The target is a macro domain-containing protein from an unclassified Candidatus Accumulibacter, possibly just one domain of it.

Target sequence: MKLLLHTDYADDLSLFEEYKTALPFDSEAEKCSALDVLLSAVKDPLSRLRAPAAMSYEDRRMLLHAALNILQPGFLKETEIEALNRLLQTELAEKKIVDVNDLVRNAKRAGSTLVSILHGDITKLRIDSIVNAANNQMLGCFQPLHKCIDNAIHTAAGVQLRDDCDAIMRRQGFPEPTGQAKITRAYNLPSKFVLHT

The binder is a nanobody, numbered sequentially along its chain rather than by an antibody scheme.

Starting sequence: EVQLVESGGGLVQAGGSLRLSCVASGISIRRSLLAWYRQPPGNERDWVATIFRSLTDYADSVKGRFTVSRDNAKNTLYLQMNSLEPEDTATYYCWDFFRQIWGQGTLVTVSS

Computed backbone of the complex, before any changes:
């Protein structure tokens, strides 16, 4: 077993290939239908619980969020992943995205480095990389609706982020040591990469 | 520190009624998605009923006979079981989806 470097897994995970984001849904009806399909797909993590059809969209979406927080890697089928990616892109299109180039205009120089302070949500930042405060298993926190950055990053990126982390950690064969990091594509986040440390 | 504890099981004759309770400690059930499951002897655990806010749903086999409810002030989930049949014999479990926890179960035996 050895500590993996990104060169050991980059090709397997298409790390440096541009991730082609899914198109948002064209209508509210398609969005609602996709949510119902996704809830049906995750009912095993819900312990065969049937979500009442009369639940509001917001409550059903919250239930999906909670279920996605606990899904094992590889759980969703390709068509379900596509539906989730379209849902996440639809939701992202409704958010205000901060571009790093707007921050650089007002940045302060510290030696050869430009530094900016942003008070905001890093899942809405268009930048090359963001840093995830991961645990040593790197699979997310597995706590439904937990409000931590690890959960927020995985929720916004979608399930392929956890799948990549799982593939890296399975190949490495031991927990990530303190002070080490792994890089992945960011999928549905506006950043290009996530650094997990 | 977070627990669900079922009670109210026992022996009852067919046609009878029982009320099961599930008391939560260490958490509030106020906005939880809660369910009852049952495991008949020698079988897998089956879904019985769900409650979320005011919405409820039931397995076809228990519709019209069982009623799920909760008392937020007592932090307790209930299952009222009426017109009991021998096939209702099982260990009954409560479950909180958001906390991913089960109770220990309470045995219900329905004699003919």
């Amino acid at each position: 077993m050895k500590l993996l470097l990104h060169t050991d897994y980059a090709d397997d995970l298409s790390l440096f290939e541009e991730y082609k984001t899914a198109l948002p849904f064209d209508s509210e009806a398609e969005k609602c239908s996709a949510l119902d399909v996704l809830l049906s797909a995750v009912k095993d993590p819900l312990s065969r619980l049937r979500a009442p059809a009369a639940m509001s969209y917001e409550d059903r979406r919250m239930l999906l969020h909670a279920a996605l927080n606990i899904l094992q890697p590889g759980f969703l089928k390709e068509t379900e992943i596509e539906a989730l990616n379209r849902l996440l892109q639809t939701e992202l299109a409704e958010k205000k995205i901060v571009d790093v180039n707007d921050l650089v205009r007002n940045a302060k120089r510290a030696g050869s480095t430009l530094v900016s302070i942003l008070h905001g949500d890093i899942t809405k930042l268009r930048i090359d990389s963001i840093v995830n405060a991961a645990n040593n298993q790197m699979l997310g926190c597995f706590q439904p609706l937990h409000k931590c950055i690890d959960n927020a990053i995985h929720t916004a990126a979608g399930v392929q982020l956890r799948d990549d982390c799982d593939a890296i950690m399975r190949r490495q064969g031991f927990p990530e040591p303190t002070g080490q990091a792994k890089i992945t594509r960011a999928y549905n986040l506006p950043s290009k990469f996530v650094l997990h440390t | 520190e977070v627990q669900l504890v079922e009670s109210g099981g026992g022996l009852v004759q067919a046609g009878g009624s029982l009320r099961l309770s599930c008391v939560a400690s260490g958490i509030s059930i106020r906005r939880s998605l809660l369910a009852w499951y049952r495991q008949p002897p020698g079988n897998e655990r089956d879904w019985v009923a769900t409650i979320f806010r005011s919405l409820t749903d039931y397995a076809d086999s228990v519709k019209g006979r069982f009623t799920v409810s909760r008392d937020n002030a007592k932090n307790t989930l209930y299952l009222q079981m009426n017109s009991l049949e021998p096939e209702d014999t099982a260990t009954y479990y409560c479950w909180d989806f958001f906390r991913q926890i089960w109770g220990q179960g309470t045995l219900v035996t329905v004699s003919s």

The site spans a target loop around Asp44 to Leu49, helical residues from Ala54 to Ile70, and a second loop from Gln143 to His146. All structures are computed, and binding changes reflect a model's assessment of each variant's interface, not measurement. Each trial swaps binder residues in the template, the best design so far.

Do R31N in CDR1 and L55F in CDR2 improve the fit of the starting design, which has no reliable pose or contacts?

Yes, predicted binding improves greatly, and this becomes the template. Asn31 rests against target Leu145, and Phe55 against target Ala54 and Met55. Both may help seat the binder, but their contributions cannot be separated.

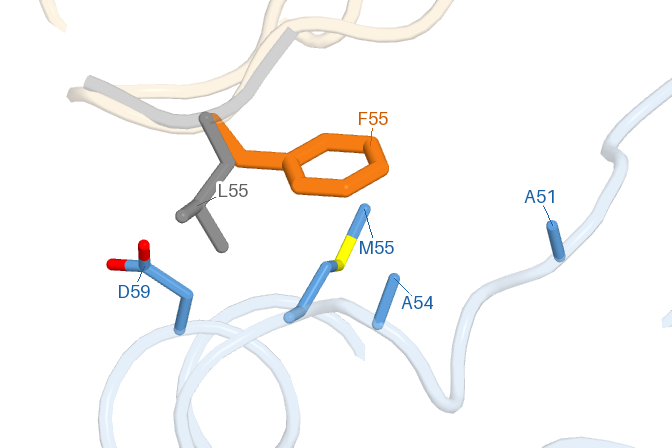
L55F near target Ala54, Met55 and Asp59, with the old binder laid onto the new pose, the old side chain gray, the new one orange and the target blue. Dashes in these pictures mark polar contacts in a single prediction; the description keeps to bonds found in a majority of the models.

How does the binder compare with the template after F55T, F97D and F98Y? Phe55 touches target Ala54 and Met55; in CDR3, Phe97 touches target Leu46, Arg48 and Leu49, and Phe98 target Leu46, Leu63, Ala66 and Pro144.

It is predicted to bind far worse, with no dependable pose. Adding polarity at three largely hydrophobic contacts may be too much.

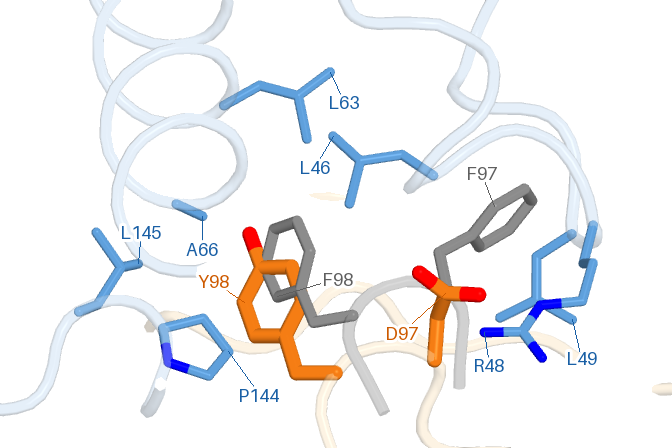
F98Y and F97D with target Leu46, Arg48, Leu49, Leu63 and Pro144.

Would R53G disrupt binding, given that Arg53 lies against target Asp59 and Met62 and forms a salt bridge with the aspartate?

Yes, predicted binding is severely disrupted, and the pose becomes uncertain. Besides removing those contacts, glycine may leave CDR2 too flexible.

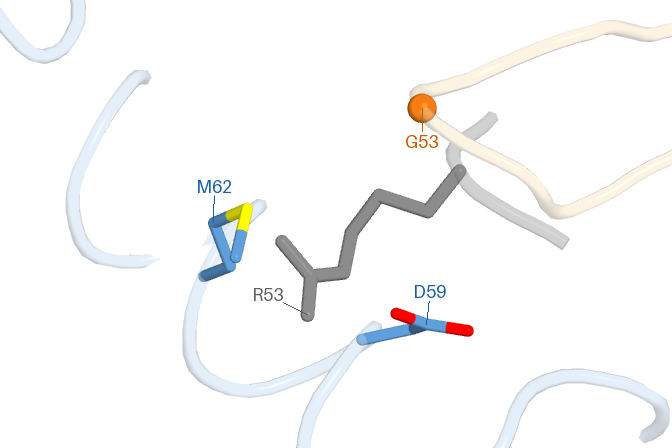
R53G with target Asp59 and Met62.

If I order F97E, replacing the ring against target Leu46, Arg48 and Leu49, should I expect better or worse binding?

Better, by the prediction, and it becomes the template. Glu97 still contacts target Leu46 and Arg48 and adds a hydrogen bond to the backbone of target Ser47. This loop seems to reward an acceptor that can reach its backbone.

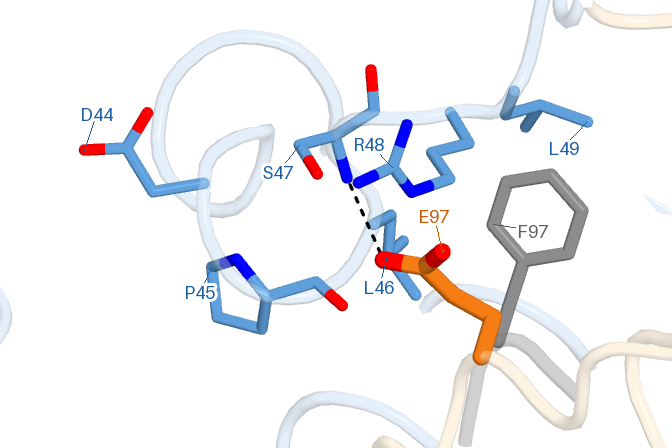
F97E with target Leu46, Ser47, Arg48 and Leu49.

Do N31W, F52Y and D57S improve complementarity? Asn31 touches target Leu145, Phe52 lies against target Met55, Asp59, Met62 and Leu63, and Asp57 grazes target Ala51.

No, modelled binding worsens sharply and no clear pose remains. Tryptophan's bulk or tyrosine's hydroxyl could be hard to accommodate, though no swap is isolated.

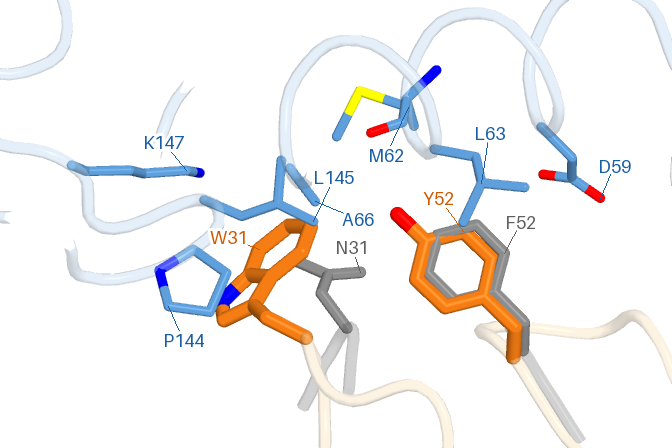
F52Y and N31W, laid onto the earlier pose, with target Met62, Leu63 and Leu145.

Where do I29V, R53A and Q100K leave the binder? Ile29 has no steady contact, Arg53 meets target Asp59 and Met62, and Gln100 only brushes target Pro45.

It is predicted to bind better, and all three enter the template. Val29 stays out of contact and Ala53 hardly reaches the target, so the salt bridge is dispensable here. Lys100 lies against target Pro45 and hydrogen bonds to its backbone and to target Ser47, a plausible but unisolated source of the gain.

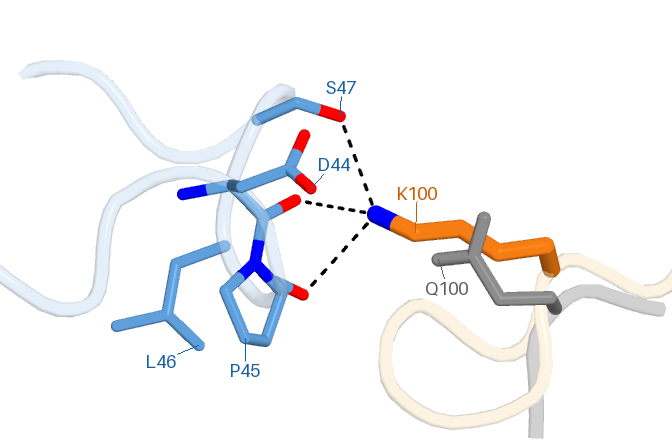
Q100K with target Asp44, Pro45, Leu46 and Ser47.

Would F98Y alone disturb binding, with Phe98 nestled among target Leu46, Leu63, Ala66, Ile70 and Pro144?

Yes, the model expects much weaker binding. Tyr98 loses target Leu63, and binder Lys100 stops packing against target Pro45. The hydroxyl probably suits this nonpolar pocket poorly.

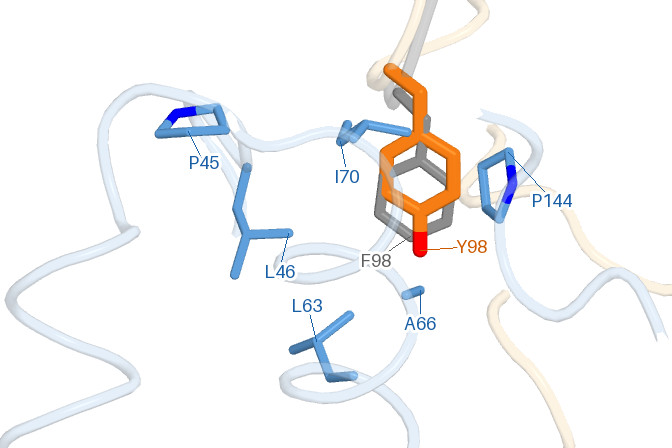
F98Y with target Leu46, Leu63, Ala66, Ile70 and Pro144.

Is E97L a better or worse order than the template, whose Glu97 contacts target Leu46 and Arg48 and hydrogen bonds to the backbone of target Ser47 and Arg48?

Worse; predicted binding drops. Leu97 touches only target Leu49, binder Leu33 loses that residue, and binder Lys100 loses both hydrogen bonds. The glutamate likely anchors the loop for its neighbors too.

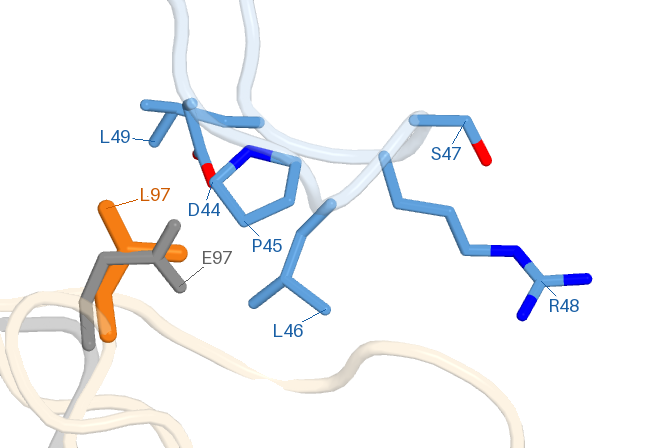
E97L with target Leu46, Ser47, Arg48 and Leu49.

Does F98W improve on Phe98's fit among target Leu46, Leu63, Ala66, Ile70 and Pro144?

No, computed binding is far worse. Trp98 gains target Leu145 but loses target Leu63 and Ile70, while binder Tyr37 and Trp95 leave target Arg48. The larger ring seems unable to seat as deeply.

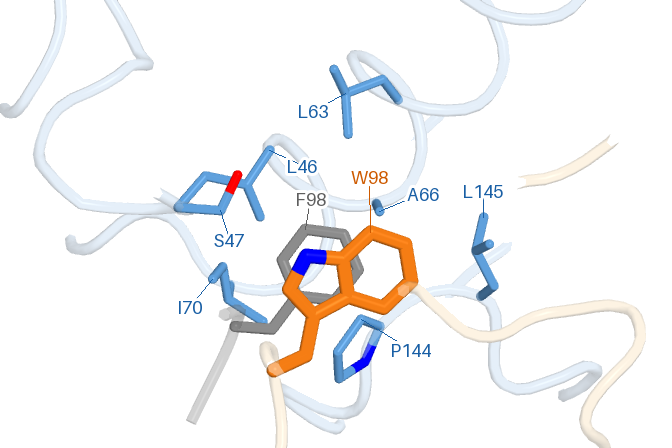
F98W with target Leu46, Leu63, Ile70, Pro144 and Leu145.

How does the binder fare after S54G, W95M and E97D? Ser54 hydrogen bonds to target Asp59, Trp95 lies against target Arg48, and Glu97 grips the backbone of target Ser47 and Arg48.

It is predicted to bind far worse. Gly54 and Asp97 only skim the target, and Met95 has no lasting contact. Aspartate may be too short to replace glutamate, but all three swaps lose interactions.

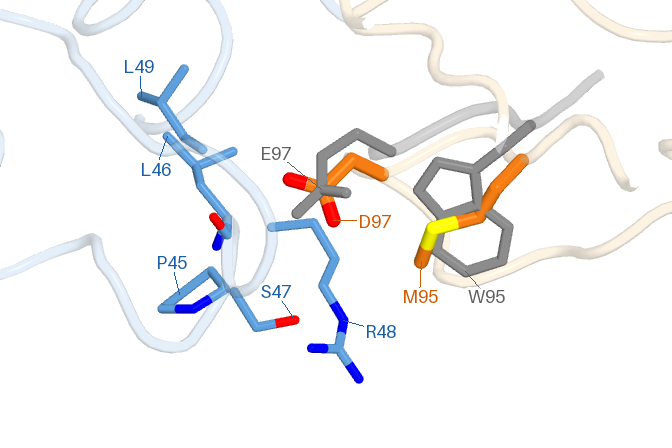
E97D and W95M with target Leu46, Ser47 and Arg48.

Would A53F and T56I disrupt binding, when Ala53 just brushes target Asp59 and Met62 and Thr56 has no regular contact?

Yes, modelled binding weakens. Phe53 reaches target Met62 and Leu145, and Ile56 makes no steady contact. Binder Phe98 loses target Ile70 and binder Lys100 its bond to target Ser47, suggesting that bulk in CDR2 shifts CDR3.

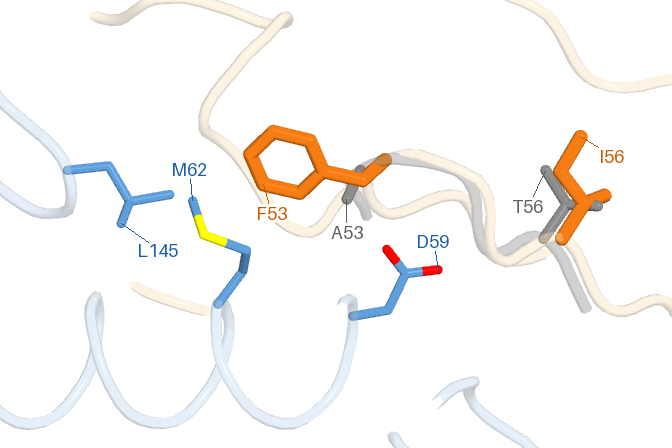
A53F and T56I with target Asp59, Met62 and Leu145.

Should I expect better or worse binding from ordering F52A, which trims the ring touching target Met55, Met62, Leu63 and Leu145?

Far worse, the prediction says, with no trustworthy pose. A methyl group presumably cannot span this hydrophobic patch.

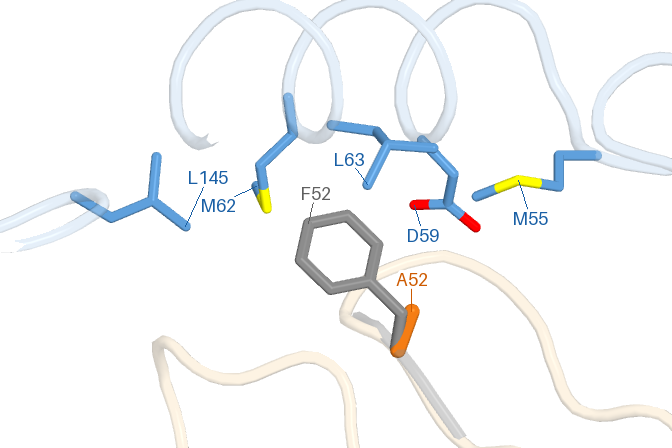
F52A, laid onto the earlier pose, with target Met55, Met62, Leu63 and Leu145.

Do S54L, F55Y and F98L make a closer match? Ser54 and the Phe55 backbone hydrogen bond to target Asp59, the Phe55 ring covers target Ala54 and Met55, and Phe98 fills its pocket.

No, predicted binding falls steeply and the pose is unresolved. Leucine lacks serine's hydroxyl and may underfill the pocket, though the cause is not isolated.

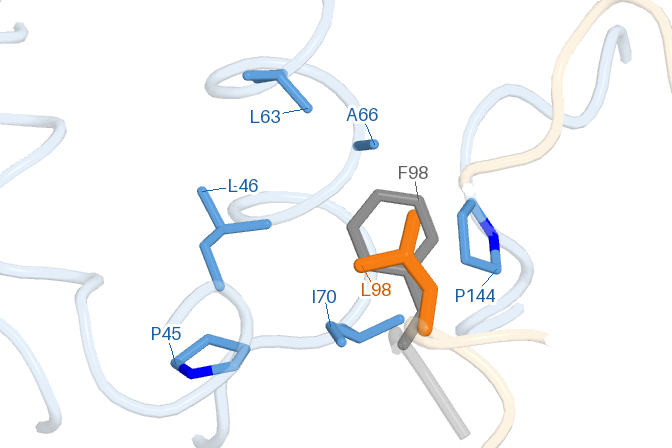
F98L with target Leu46, Leu63, Ala66, Ile70 and Pro144.

Following N31A, F98G and R99K, how does the binder compare? Asn31 touches target Leu145, Phe98 occupies the pocket, and Arg99 rests on target Pro144.

It is expected to bind far worse, without a credible pose. Emptying the pocket is the likeliest cause, although the other swaps may contribute.

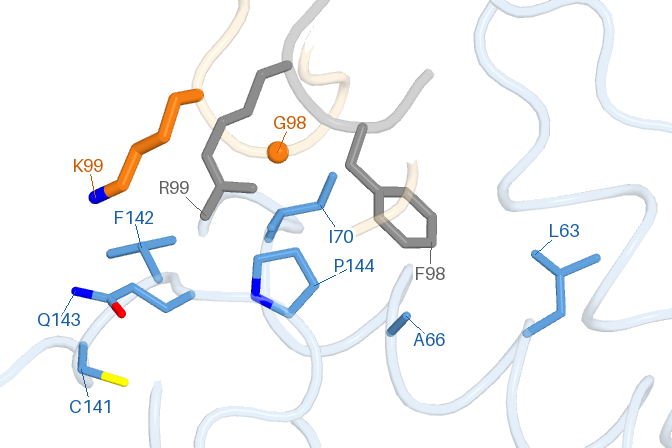
F98G and R99K with target Leu63, Ala66, Ile70 and Pro144.

Would F55L and F98M upset binding by replacing the rings on target Ala54 and Met55 and in the pocket?

Yes, predicted binding suffers badly, and the binder has no settled placement. Both replacements are hydrophobic, so shape may matter as well.

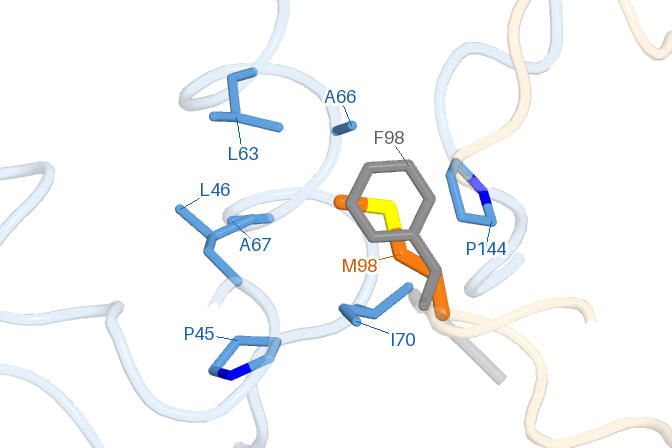
F98M with target Leu46, Leu63, Ala66 and Ile70.

Would I get better or worse binding by ordering A53M with F55S? Ala53 grazes target Asp59 and Met62, while Phe55 covers target Ala54 and Met55 and bonds to target Asp59 through its backbone.

Neither; the prediction is about the same, and the template stays. Met53 packs against target Asp59 and Met62. Ser55 touches target Pro52 and Met55, keeps the backbone bond and adds another to target Asp59. These gains may offset the missing ring and the loss of binder Tyr37 and Trp95 from target Arg48.

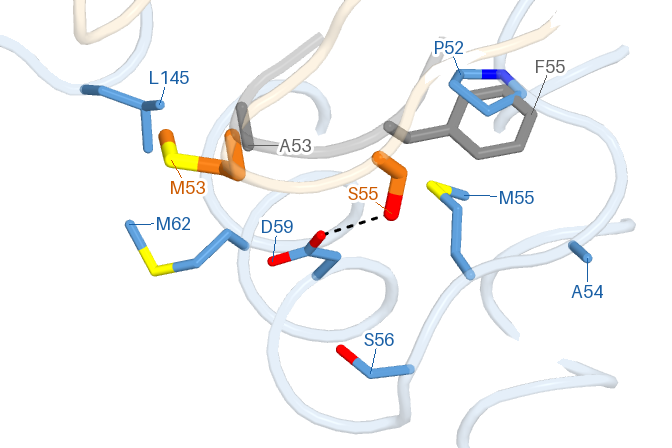
F55S and A53M with target Pro52, Met55, Asp59 and Met62.

Do W95Y, E97K and K100G improve complementarity? Trp95 contacts target Arg48, while Glu97 and Lys100 hydrogen bond along the target loop from Pro45 to Arg48.

No, modelled binding worsens. Tyr95 and Gly100 hold no steady contact, Lys97 only skims the loop, and binder Tyr37 and Trp102 lose target Arg48. The lost hydrogen bonds and a positive charge near that arginine may both matter.

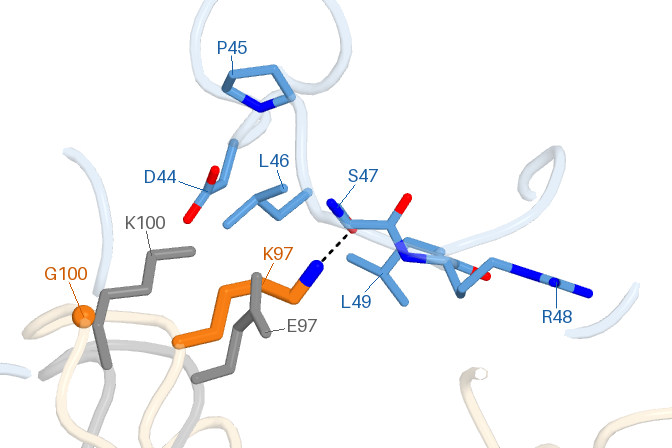
E97K and K100G with target Pro45, Ser47 and Arg48.

The best design carries I29V, R31N, R53A, L55F, F97E and Q100K. It has a confidently modelled interface and is predicted to bind far better than the start.

Final sequence: EVQLVESGGGLVQAGGSLRLSCVASGISVRNSLLAWYRQPPGNERDWVATIFASFTDYADSVKGRFTVSRDNAKNTLYLQMNSLEPEDTATYYCWDEFRKIWGQGTLVTVSS

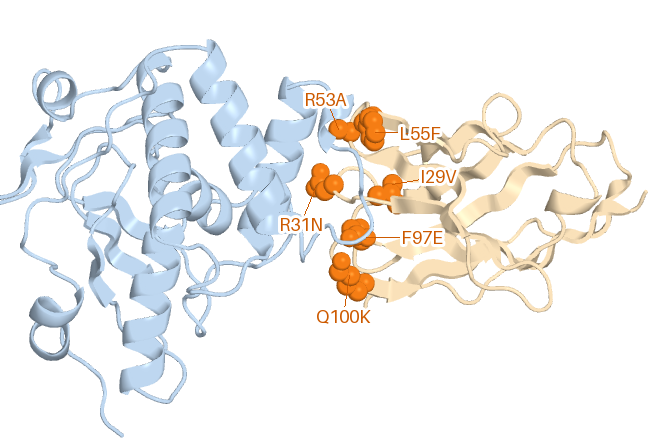
The final complex, with the target pale blue, the binder pale orange and side chains that differ from the start as orange spheres.

For this target, the predictions favor two phenylalanine anchors: binder Phe98 in the pocket of target Leu46, Leu63, Ala66, Ile70 and Pro144, and binder Phe52 across target Met55, Met62, Leu63 and Leu145. They favor hydrogen bonds to the target's Pro45 to Arg48 loop from a long acceptor, binder Glu97, and probably a long donor, binder Lys100. With less direct evidence, they support keeping binder Ser54 on target Asp59, binder Asn31 on target Leu145, and binder Tyr37, Trp95 and Trp102 around target Arg48. Binder position 55 accepts phenylalanine, or serine alongside Met53, and position 53 needs no salt bridge. They argue against glycine at 53, alanine at 52, leucine at 97, and a larger or more polar ring at 98.